Biochemist: The target is 6,7-dimethyl-8-ribityllumazine synthase from Balneolaceae, with this sequence: MKNHRTLKASVEDPDSTIGIVVAKWNSFITDELLAGALEVLHQKGIEDERVVVVRCPGAYEIPFIARQLLPKVDGVITLGAVIRGDTPHFHYVCDAANRGITELNIQGNKPVVFGVLTTDNIEQAQQRAGIVESGKGNKGAEAALALLEMIDLNHQISQL

The starting minibinder is: NNPRNMTKEQLLARMEELIAEIEQYAAEIARLEEELEAAPKGEEGKAERKEIKKQIYSAKAERRQRSKHVEYRLQLYLQ

Folding the sequences together gives this model.
């Protein structure tokens, strides 16, 4: 009897076009998320001509721009930093971004990865954007790798 | 170790190590850029140029990361 088939992503030298939506709000964090994402894309062999970067005002606007990019690219990386303040605004923005990105993935056929930091303070965001040598990494870089995996898995599934 | 828990002496020592690594990556980038310029320009050199570009991006990323770690520690040191 044959075992079940396990699909594994291959992310080296893809022939993919990548969209990136990066929020301008908290740019001291989101610029580092973008740098991390671009580093991964370049390390995997995606050249600048295959990357489209769009800056938007804040995380609330990310789902709209991602939706506009999807017809033009093979997948979208979303990058943002929402840092909790003393009002419920934090929860509304996080909810809007999360629900919007989730809906794009459910209703569409191309991956949109979530690289939006939602933290209680600036230090937590710095630790997750490669600024602090603490071992928490760069979530923008992680999102880029995840997108490349999802694009490849999507392609493999389409060939079943 | 979290840099916020380091003494000023520990912060300075780590910054010195990071600066030395930054200098090493700067030298590596310069060497790789010379290799890229010297690589064949036509179709026969395309794969080689792409590989060198990947190495340049990787080295630049390593240098940038260490620069950010130095900046963060310097901020703590000056507090």
């Amino acid at each position: 009897m044959k075992n079940h088939r396990t699909l594994k992503a291959s992310v080296e030298d893809p022939d993919s076009t990548i969209g990136i939506v990066v929020a301008k709000w908290n740019s001291f964090i989101t610029d580092e998320l973008l740098a991390g994402a671009l580093e991964v894309l370049h390390q995997k062999g995606i050249e600048d001509e295959r990357v489209v970067v769009v800056r938007c005002p804040g995380a609330y606007e990310i789902p709209f721009i991602a939706r506009q990019l999807l017809p033009k690219v093979d997948g979208v990386i979303t990058l943002g930093a929402v840092i909790r303040g003393d009002t419920p605004h934090f929860h509304y923005v996080c909810d809007a971004a999360n629900r919007g990105i989730t809906e794009l993935n459910i209703q569409g056929n191309k991956p949109v990865v979530f690289g939006v930091l939602t933290t209680d303070n600036i230090e937590q965001a710095q630790q997750r954007a490669g600024i602090v040598e603490s071992g928490k990494g760069n979530k923008g870089a992680e999102a880029a790798l995840a997108l490349l995996e999802m694009i490849d898995l999507n392609h493999q599934i389409s060939q079943l | 170790n979290n840099p916020r828990n380091m003494t000023k002496e520990q912060l300075l020592a780590r910054m010195e190590e990071l600066i030395a690594e930054i200098e090493q990556y700067a030298a590596e980038i310069a060497r790789l850029e010379e290799e890229l310029e010297a690589a064949p320009k036509g179709e026969e050199g395309k794969a080689e140029r792409k590989e060198i570009k990947k190495q340049i991006y990787s080295a630049k990323a390593e240098r940038r990361q260490r620069s950010k770690h130095v900046e963060y520690r310097l901020q703590l040191y000056l507090q």

Structural biologist: Every structure and every effect on binding discussed here is a computer prediction, not a measurement.

Biochemist: What happens when the binder's Arg4 goes to Gln, Arg14 to Ala, Ser58 to Gly and Gln65 to Glu?

Structural biologist: Predicted affinity falls sharply, and the binder has no reliable placement. In the starting design, our reference, Arg4 in the N-terminal loop forms a salt bridge with target Glu123, and Arg14 in the first helix forms one with target Glu133. Neutral replacements cannot keep these. Ser58 and Gln65, in the second helix, only graze the target. Lost charge pairing is a plausible cause, though the substitutions cannot be separated.

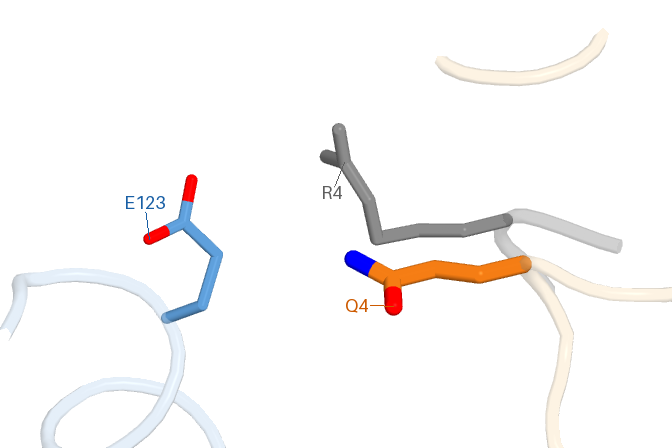
Arg4 to Gln beside target Glu123, with the old side chain gray, the new one orange and target residues blue. These views use one predicted model apiece and draw its polar contacts as dashes; the text follows the consensus of the predictions, so the two can differ.

Biochemist: And Lys54 to Val with Arg64 to Lys?

Structural biologist: A large predicted loss, leaving the complex uncertain. Both sit in the second helix, where Lys54 pairs with target Asp13, while Arg64 pairs with target Glu32 and rests against Ala35. Valine is short and uncharged, and lysine lacks arginine's broad hydrogen-bonding group. Either could matter.

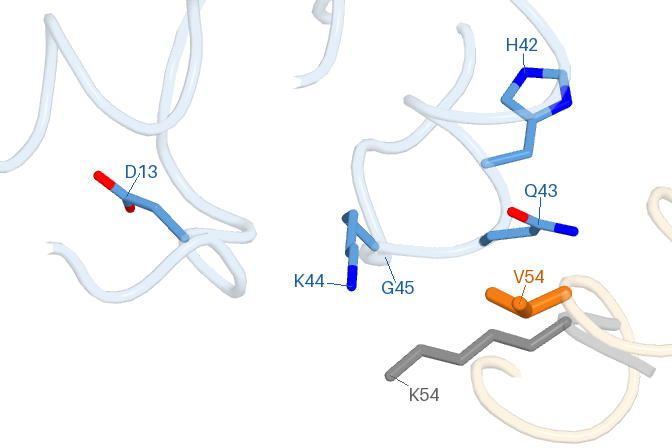
Lys54 to Val, with target Asp13 and His42 through Gly45.

Biochemist: How about Tyr72 to Phe and Arg73 to Glu?

Structural biologist: The modelled interaction gets much weaker, with no dependable arrangement. Tyr72 lies against target Ile131 and Val132 and hydrogen-bonds to Glu123, while Arg73 forms a salt bridge with Glu133. Phenylalanine lacks the hydroxyl, and glutamate would face a like charge, so both are suspects.

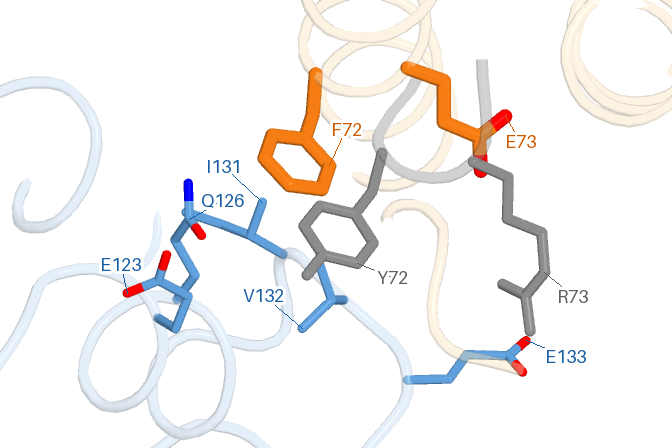
Tyr72 to Phe and Arg73 to Glu, with target Glu123, Ile131, Val132 and Glu133.

Biochemist: Take Arg14 to His, Gln65 to Glu, Tyr72 to Phe and Arg73 to Ile.

Structural biologist: That is expected to reduce affinity greatly, and the binding mode is unresolved. Both arginines that pair with target Glu133 are gone, replaced by a mostly neutral histidine and a nonpolar isoleucine. That may be enough, but the added acid and missing hydroxyl could contribute.

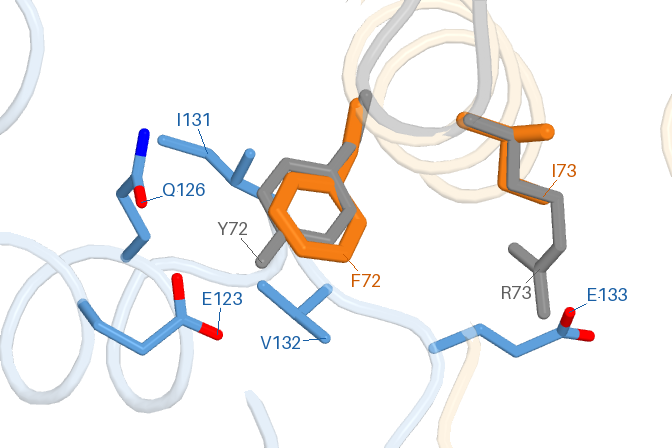
Tyr72 to Phe and Arg73 to Ile, overlaid on the reference pose near target Glu123, Ile131, Val132 and Glu133.

Biochemist: What about Arg14 to Lys with Tyr72 to Leu?

Structural biologist: Again predicted affinity drops steeply, and the binder's position is unclear. The charge is unchanged, so shape or hydrogen bonding probably matters too. Lysine may not reach target Glu133 as arginine does, or leucine may cover Ile131 and Val132 less well than a flat ring.

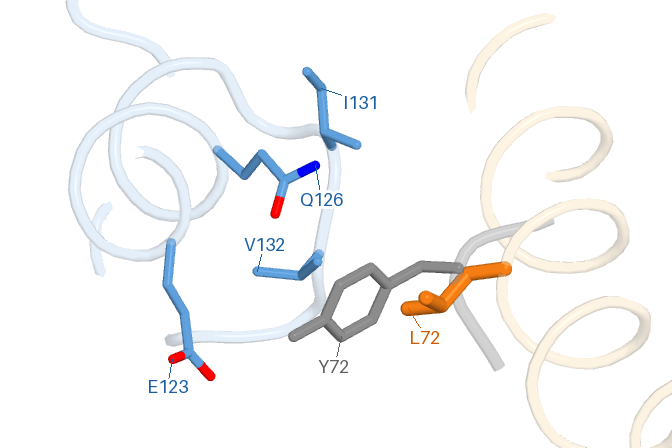
Tyr72 to Leu, with target Glu123, Gln126, Ile131 and Val132.

Biochemist: Suppose Arg4 goes to Lys, Gln65 to Lys, Lys68 to Arg and Arg73 to Met.

Structural biologist: A predicted loss, though the binder stays docked. Lys4 keeps the salt bridge to target Glu123 and also packs against it. Arg68 engages Glu32 as the lysine does, and position 65 still just brushes Gly130. Met73, however, gives up the salt bridge and close packing with Glu133, which makes it the likeliest cause.

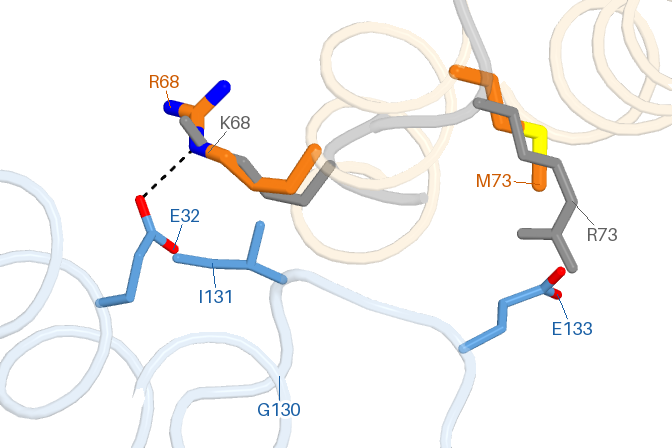
Lys68 to Arg and Arg73 to Met, with target Glu32, Gly130, Ile131 and Glu133.

Biochemist: How does the variant with Pro3 to Glu, Lys50 to Leu, Lys54 to Phe and Arg73 to His fare?

Structural biologist: Its modelled interaction is far weaker, and no convincing complex emerges. In the reference, Pro3 sits against target Val132, and both lysines pair with Asp13, with Lys50 also touching Gly45. Hydrophobic replacements cannot balance that aspartate. Arg73's pairing with Glu133 is compromised too, so the blame cannot be placed.

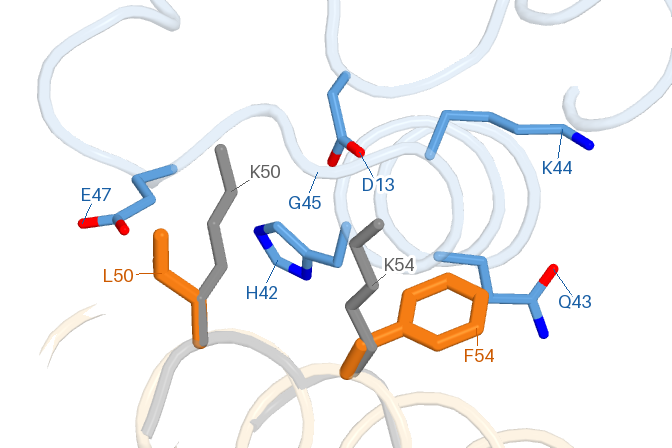
Lys54 to Phe and Lys50 to Leu, overlaid on the reference pose near target Asp13, Lys44 and Gly45.

Biochemist: And Pro3 to Leu, Arg14 to His, Lys54 to Gln and Tyr57 to Phe?

Structural biologist: Predicted affinity falls a long way, and the docking becomes unreliable. Phenylalanine keeps the ring that Tyr57 lays against target His42, and leucine is nonpolar like proline. I would sooner suspect the charges removed opposite target Glu133 and Asp13, although neither is isolated here.

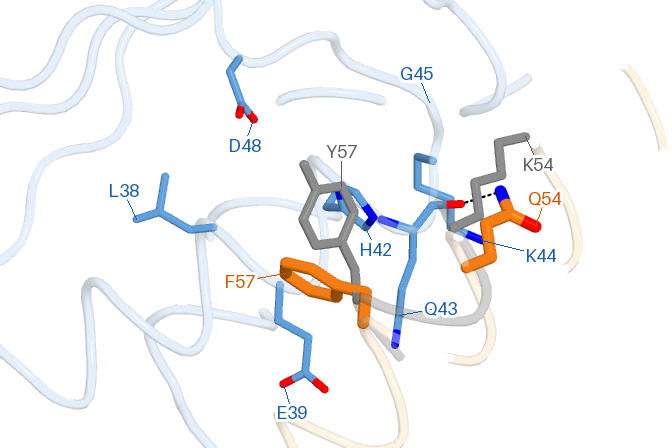
Tyr57 to Phe and Lys54 to Gln, with target Glu39 and His42 through Gly45.

Biochemist: What do Ser58 to Ala and Ala59 to Val do?

Structural biologist: They give a predicted gain, and this variant becomes the reference. Where Ser58 only grazes target Gln43, Ala58 packs against it. Val59 has no lasting target contact, like the alanine before it. Nearby, Tyr57 now reaches Gln43 and Lys54 meets target Lys44. Less favorably, Arg64 leaves target Ala35, and binder Glu51 approaches the like-charged Asp13. Alanine favors helices and may let this stretch sit more snugly, but Val59 could share the credit.

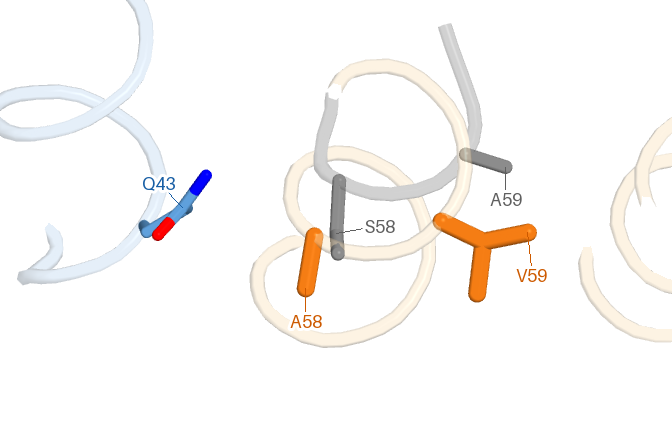
Ser58 to Ala and Ala59 to Val, with target Gln43.

Biochemist: From there, what about Arg4 to Lys and Arg73 to Tyr?

Structural biologist: The pair is expected to reduce affinity. Lys4 retains the salt bridge to target Glu123 but loses the packing Arg4 has there in this reference. Tyr73 packs against Glu133 and hydrogen-bonds to it, which may be a poor exchange for a salt bridge.

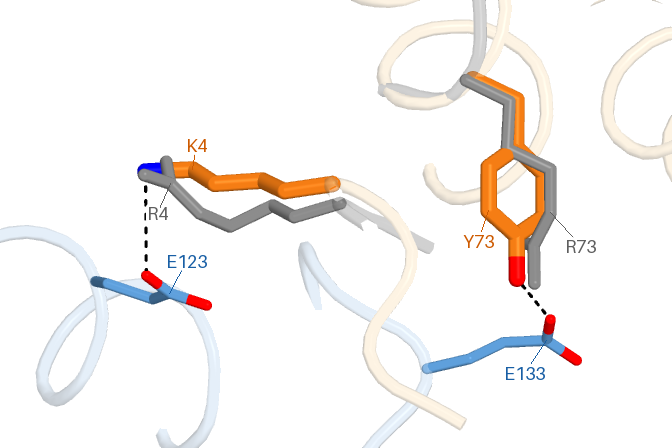
Arg73 to Tyr and Arg4 to Lys, with target Glu123 and Glu133.

Biochemist: And Arg4 to Lys alone?

Structural biologist: Predicted affinity rises, so Lys4 joins the reference. It holds the salt bridge to target Glu123 with less packing, and the contacts don't explain the gain. The comparison does point to Tyr73 as the cause of the previous loss, suggesting that Glu133 prefers a charged partner.

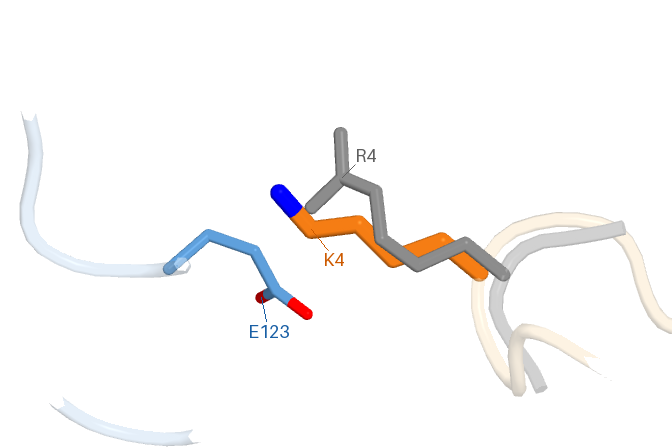
Arg4 to Lys, with target Glu123.

Biochemist: What does Tyr72 to Gln do?

Structural biologist: It brings a large predicted loss, with no trustworthy placement. In this reference, Tyr72 packs on target Ile131 and Val132 without the earlier hydrogen bond to Glu123. A flexible, polar glutamine probably covers that nonpolar patch poorly. Since the variants with Phe or Leu carry other substitutions, we cannot tell whether only tyrosine will do.

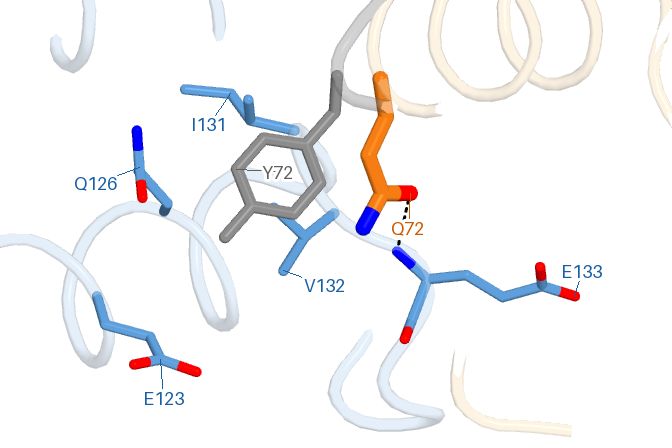
Tyr72 to Gln, with target Glu123, Ile131, Val132 and Glu133.

Biochemist: How about Lys68 to Glu with Arg73 to Gln?

Structural biologist: The modelled interaction weakens greatly, and the geometry is left in doubt. Lys68 packs against target Glu32 and forms a salt bridge with it, so glutamate would turn attraction into repulsion. Gln73 also removes a charge facing Glu133. Both probably hurt.

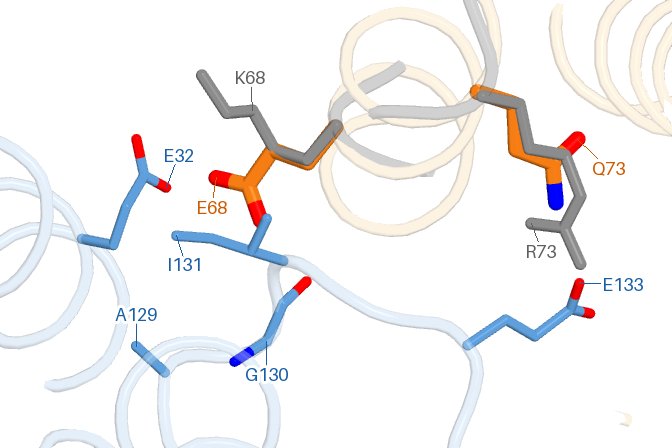
Lys68 to Glu and Arg73 to Gln, overlaid on the reference pose near target Glu32 and Glu133.

Biochemist: And Arg14 to Glu?

Structural biologist: That alone is expected to reduce affinity severely, and the binder finds no clear seat. An acid replaces a salt-bridge partner of target Glu133, and the remaining Arg73 evidently cannot compensate. Repulsion is a reasonable inference, though variants containing Ala, His or Lys here also fare badly, so arginine itself may matter.

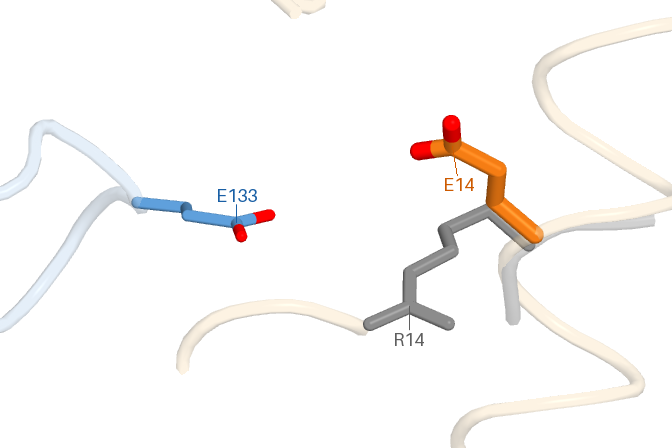
Arg14 to Glu, with target Glu133.

Biochemist: What about Lys54 to His?

Structural biologist: Predicted affinity plunges, with no well-defined complex. In this reference, Lys54 lies along target Gln43, Lys44 and Gly45 and forms salt bridges with Glu12 and Asp13. Histidine is shorter and mostly uncharged, so it probably cannot do both jobs. A need for length and charge also fits the losses in variants with Val, Phe or Gln here.

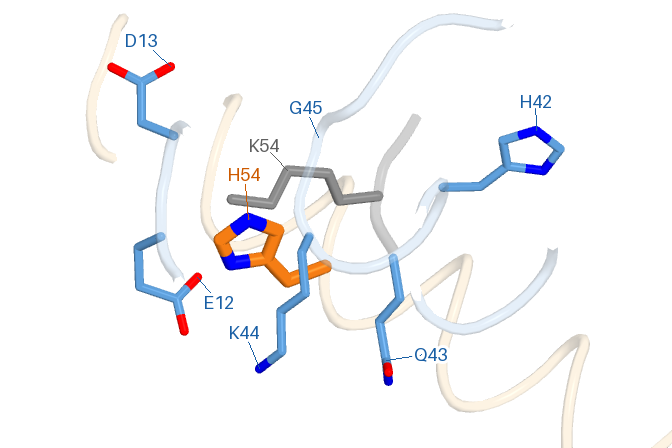
Lys54 to His, with target Glu12, Asp13 and His42 through Gly45.

Biochemist: Consider Asn2 to Arg, Lys4 to Met, Tyr57 to Arg and Arg73 to Glu.

Structural biologist: The predicted loss is large, and the orientation uncertain. Asn2 has no regular target partner, but Met4 cannot form the salt bridge to Glu123, Arg57 replaces the ring against His42 and Gln43, and Glu73 would confront Glu133. Adding arginines elsewhere apparently does not make up for these changes.

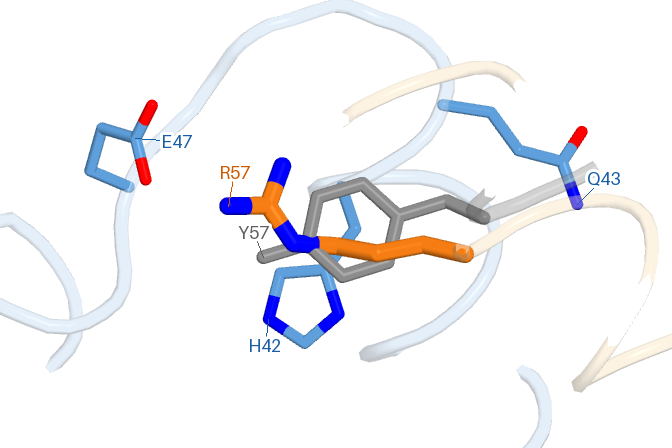
Tyr57 to Arg, overlaid on the reference pose near target His42, Gln43 and Glu47.

Biochemist: And Pro3 to Trp, Leu18 to Lys, Lys50 to Arg and Arg64 to Tyr?

Structural biologist: The modelled interaction becomes much weaker, without a credible docking. Arg64 now bridges target Glu32 and Glu39, which neutral tyrosine cannot do. Tryptophan is far bulkier than the proline against Val132. Leu18, in the first helix, only skims Glu133, but lysine there might disturb the binder's own packing. Arg50 at least keeps a positive charge for Asp13. No single culprit can be established.

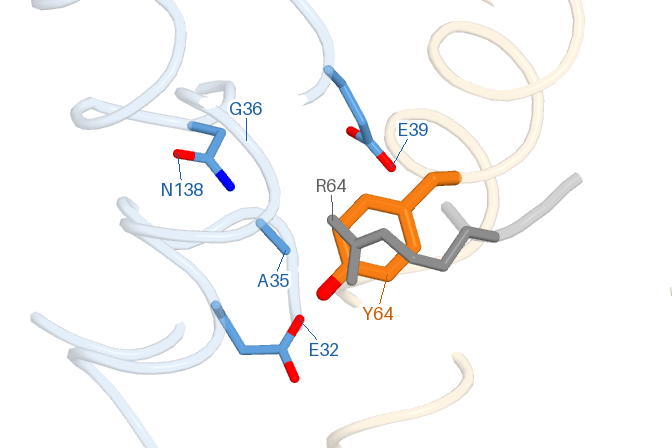
Arg64 to Tyr, overlaid on the reference pose near target Glu32, Ala35 and Glu39.

Biochemist: What happens with Lys46 to Arg, Ala47 to Lys, Gln55 to Lys and Gln75 to Gly?

Structural biologist: Together they are expected to enhance affinity, and they are carried forward. All lie in the second helix, and none touches the target consistently before or after, so direct contacts offer no explanation. Extra positive charge may suit this acidic surface at a distance, but that is conjecture.

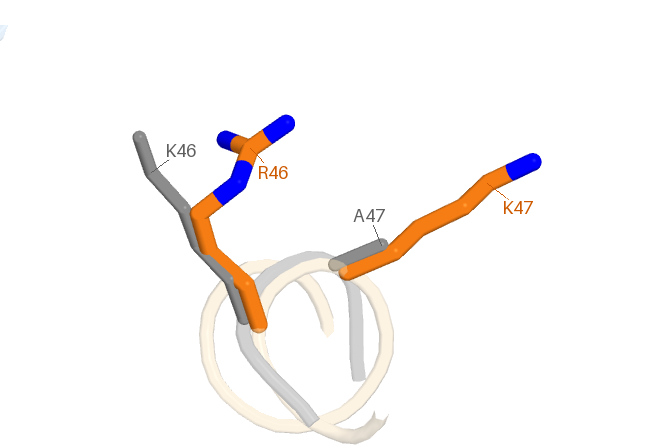
Lys46 to Arg and Ala47 to Lys, with no target residue near enough to be drawn.

Biochemist: Which design is best overall?

Structural biologist: That last variant, which also carries Ser58 to Ala, Ala59 to Val and Arg4 to Lys. Its interface is confidently modelled, and its predicted affinity is far above the start's.

Its sequence is: NNPKNMTKEQLLARMEELIAEIEQYAAEIARLEEELEAAPKGEEGRKERKEIKKKIYAVKAERRQRSKHVEYRLGLYLQ

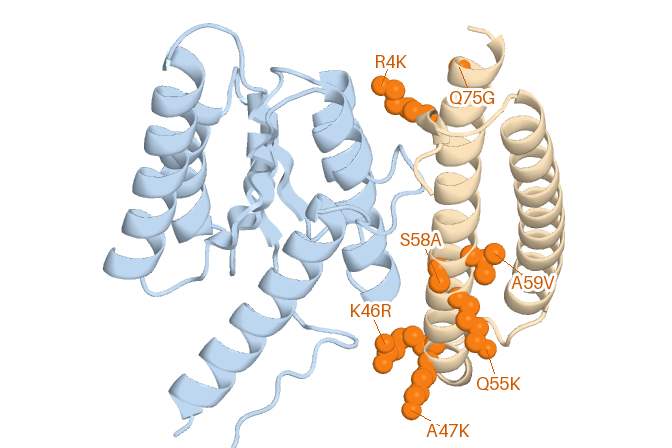
The final complex, with the target pale blue, the binder pale orange and side chains that differ from the start as orange spheres.

Biochemist: So what does this target want from a binder?

Structural biologist: The predictions favor long, positive side chains facing its acids: binder Lys54 at target Glu12 and Asp13, Lys50 at Asp13, Arg64 at Glu32 and Glu39, Lys68 at Glu32, Arg14 and Arg73 at Glu133, and Lys4, in preference to arginine, at Glu123.

Between these, they favor close packing: the ring of binder Tyr72 on target Ile131 and Val132, Pro3 on Val132, Tyr57 on His42 and Gln43, and small alanines at 58 and 61 against Gln43 and Glu39. Binder His69, never varied, hydrogen-bonds to the backbone of target Gly130.

The evidence is clearest for binder positions 4, 14, 54, 72 and 73, since the others change only in groups or not at all. The predictions argue against placing acids opposite the target's acids, trading salt bridges for neutral side chains, even hydrogen-bonding ones, and replacing the ring at position 72 with a flexible polar residue.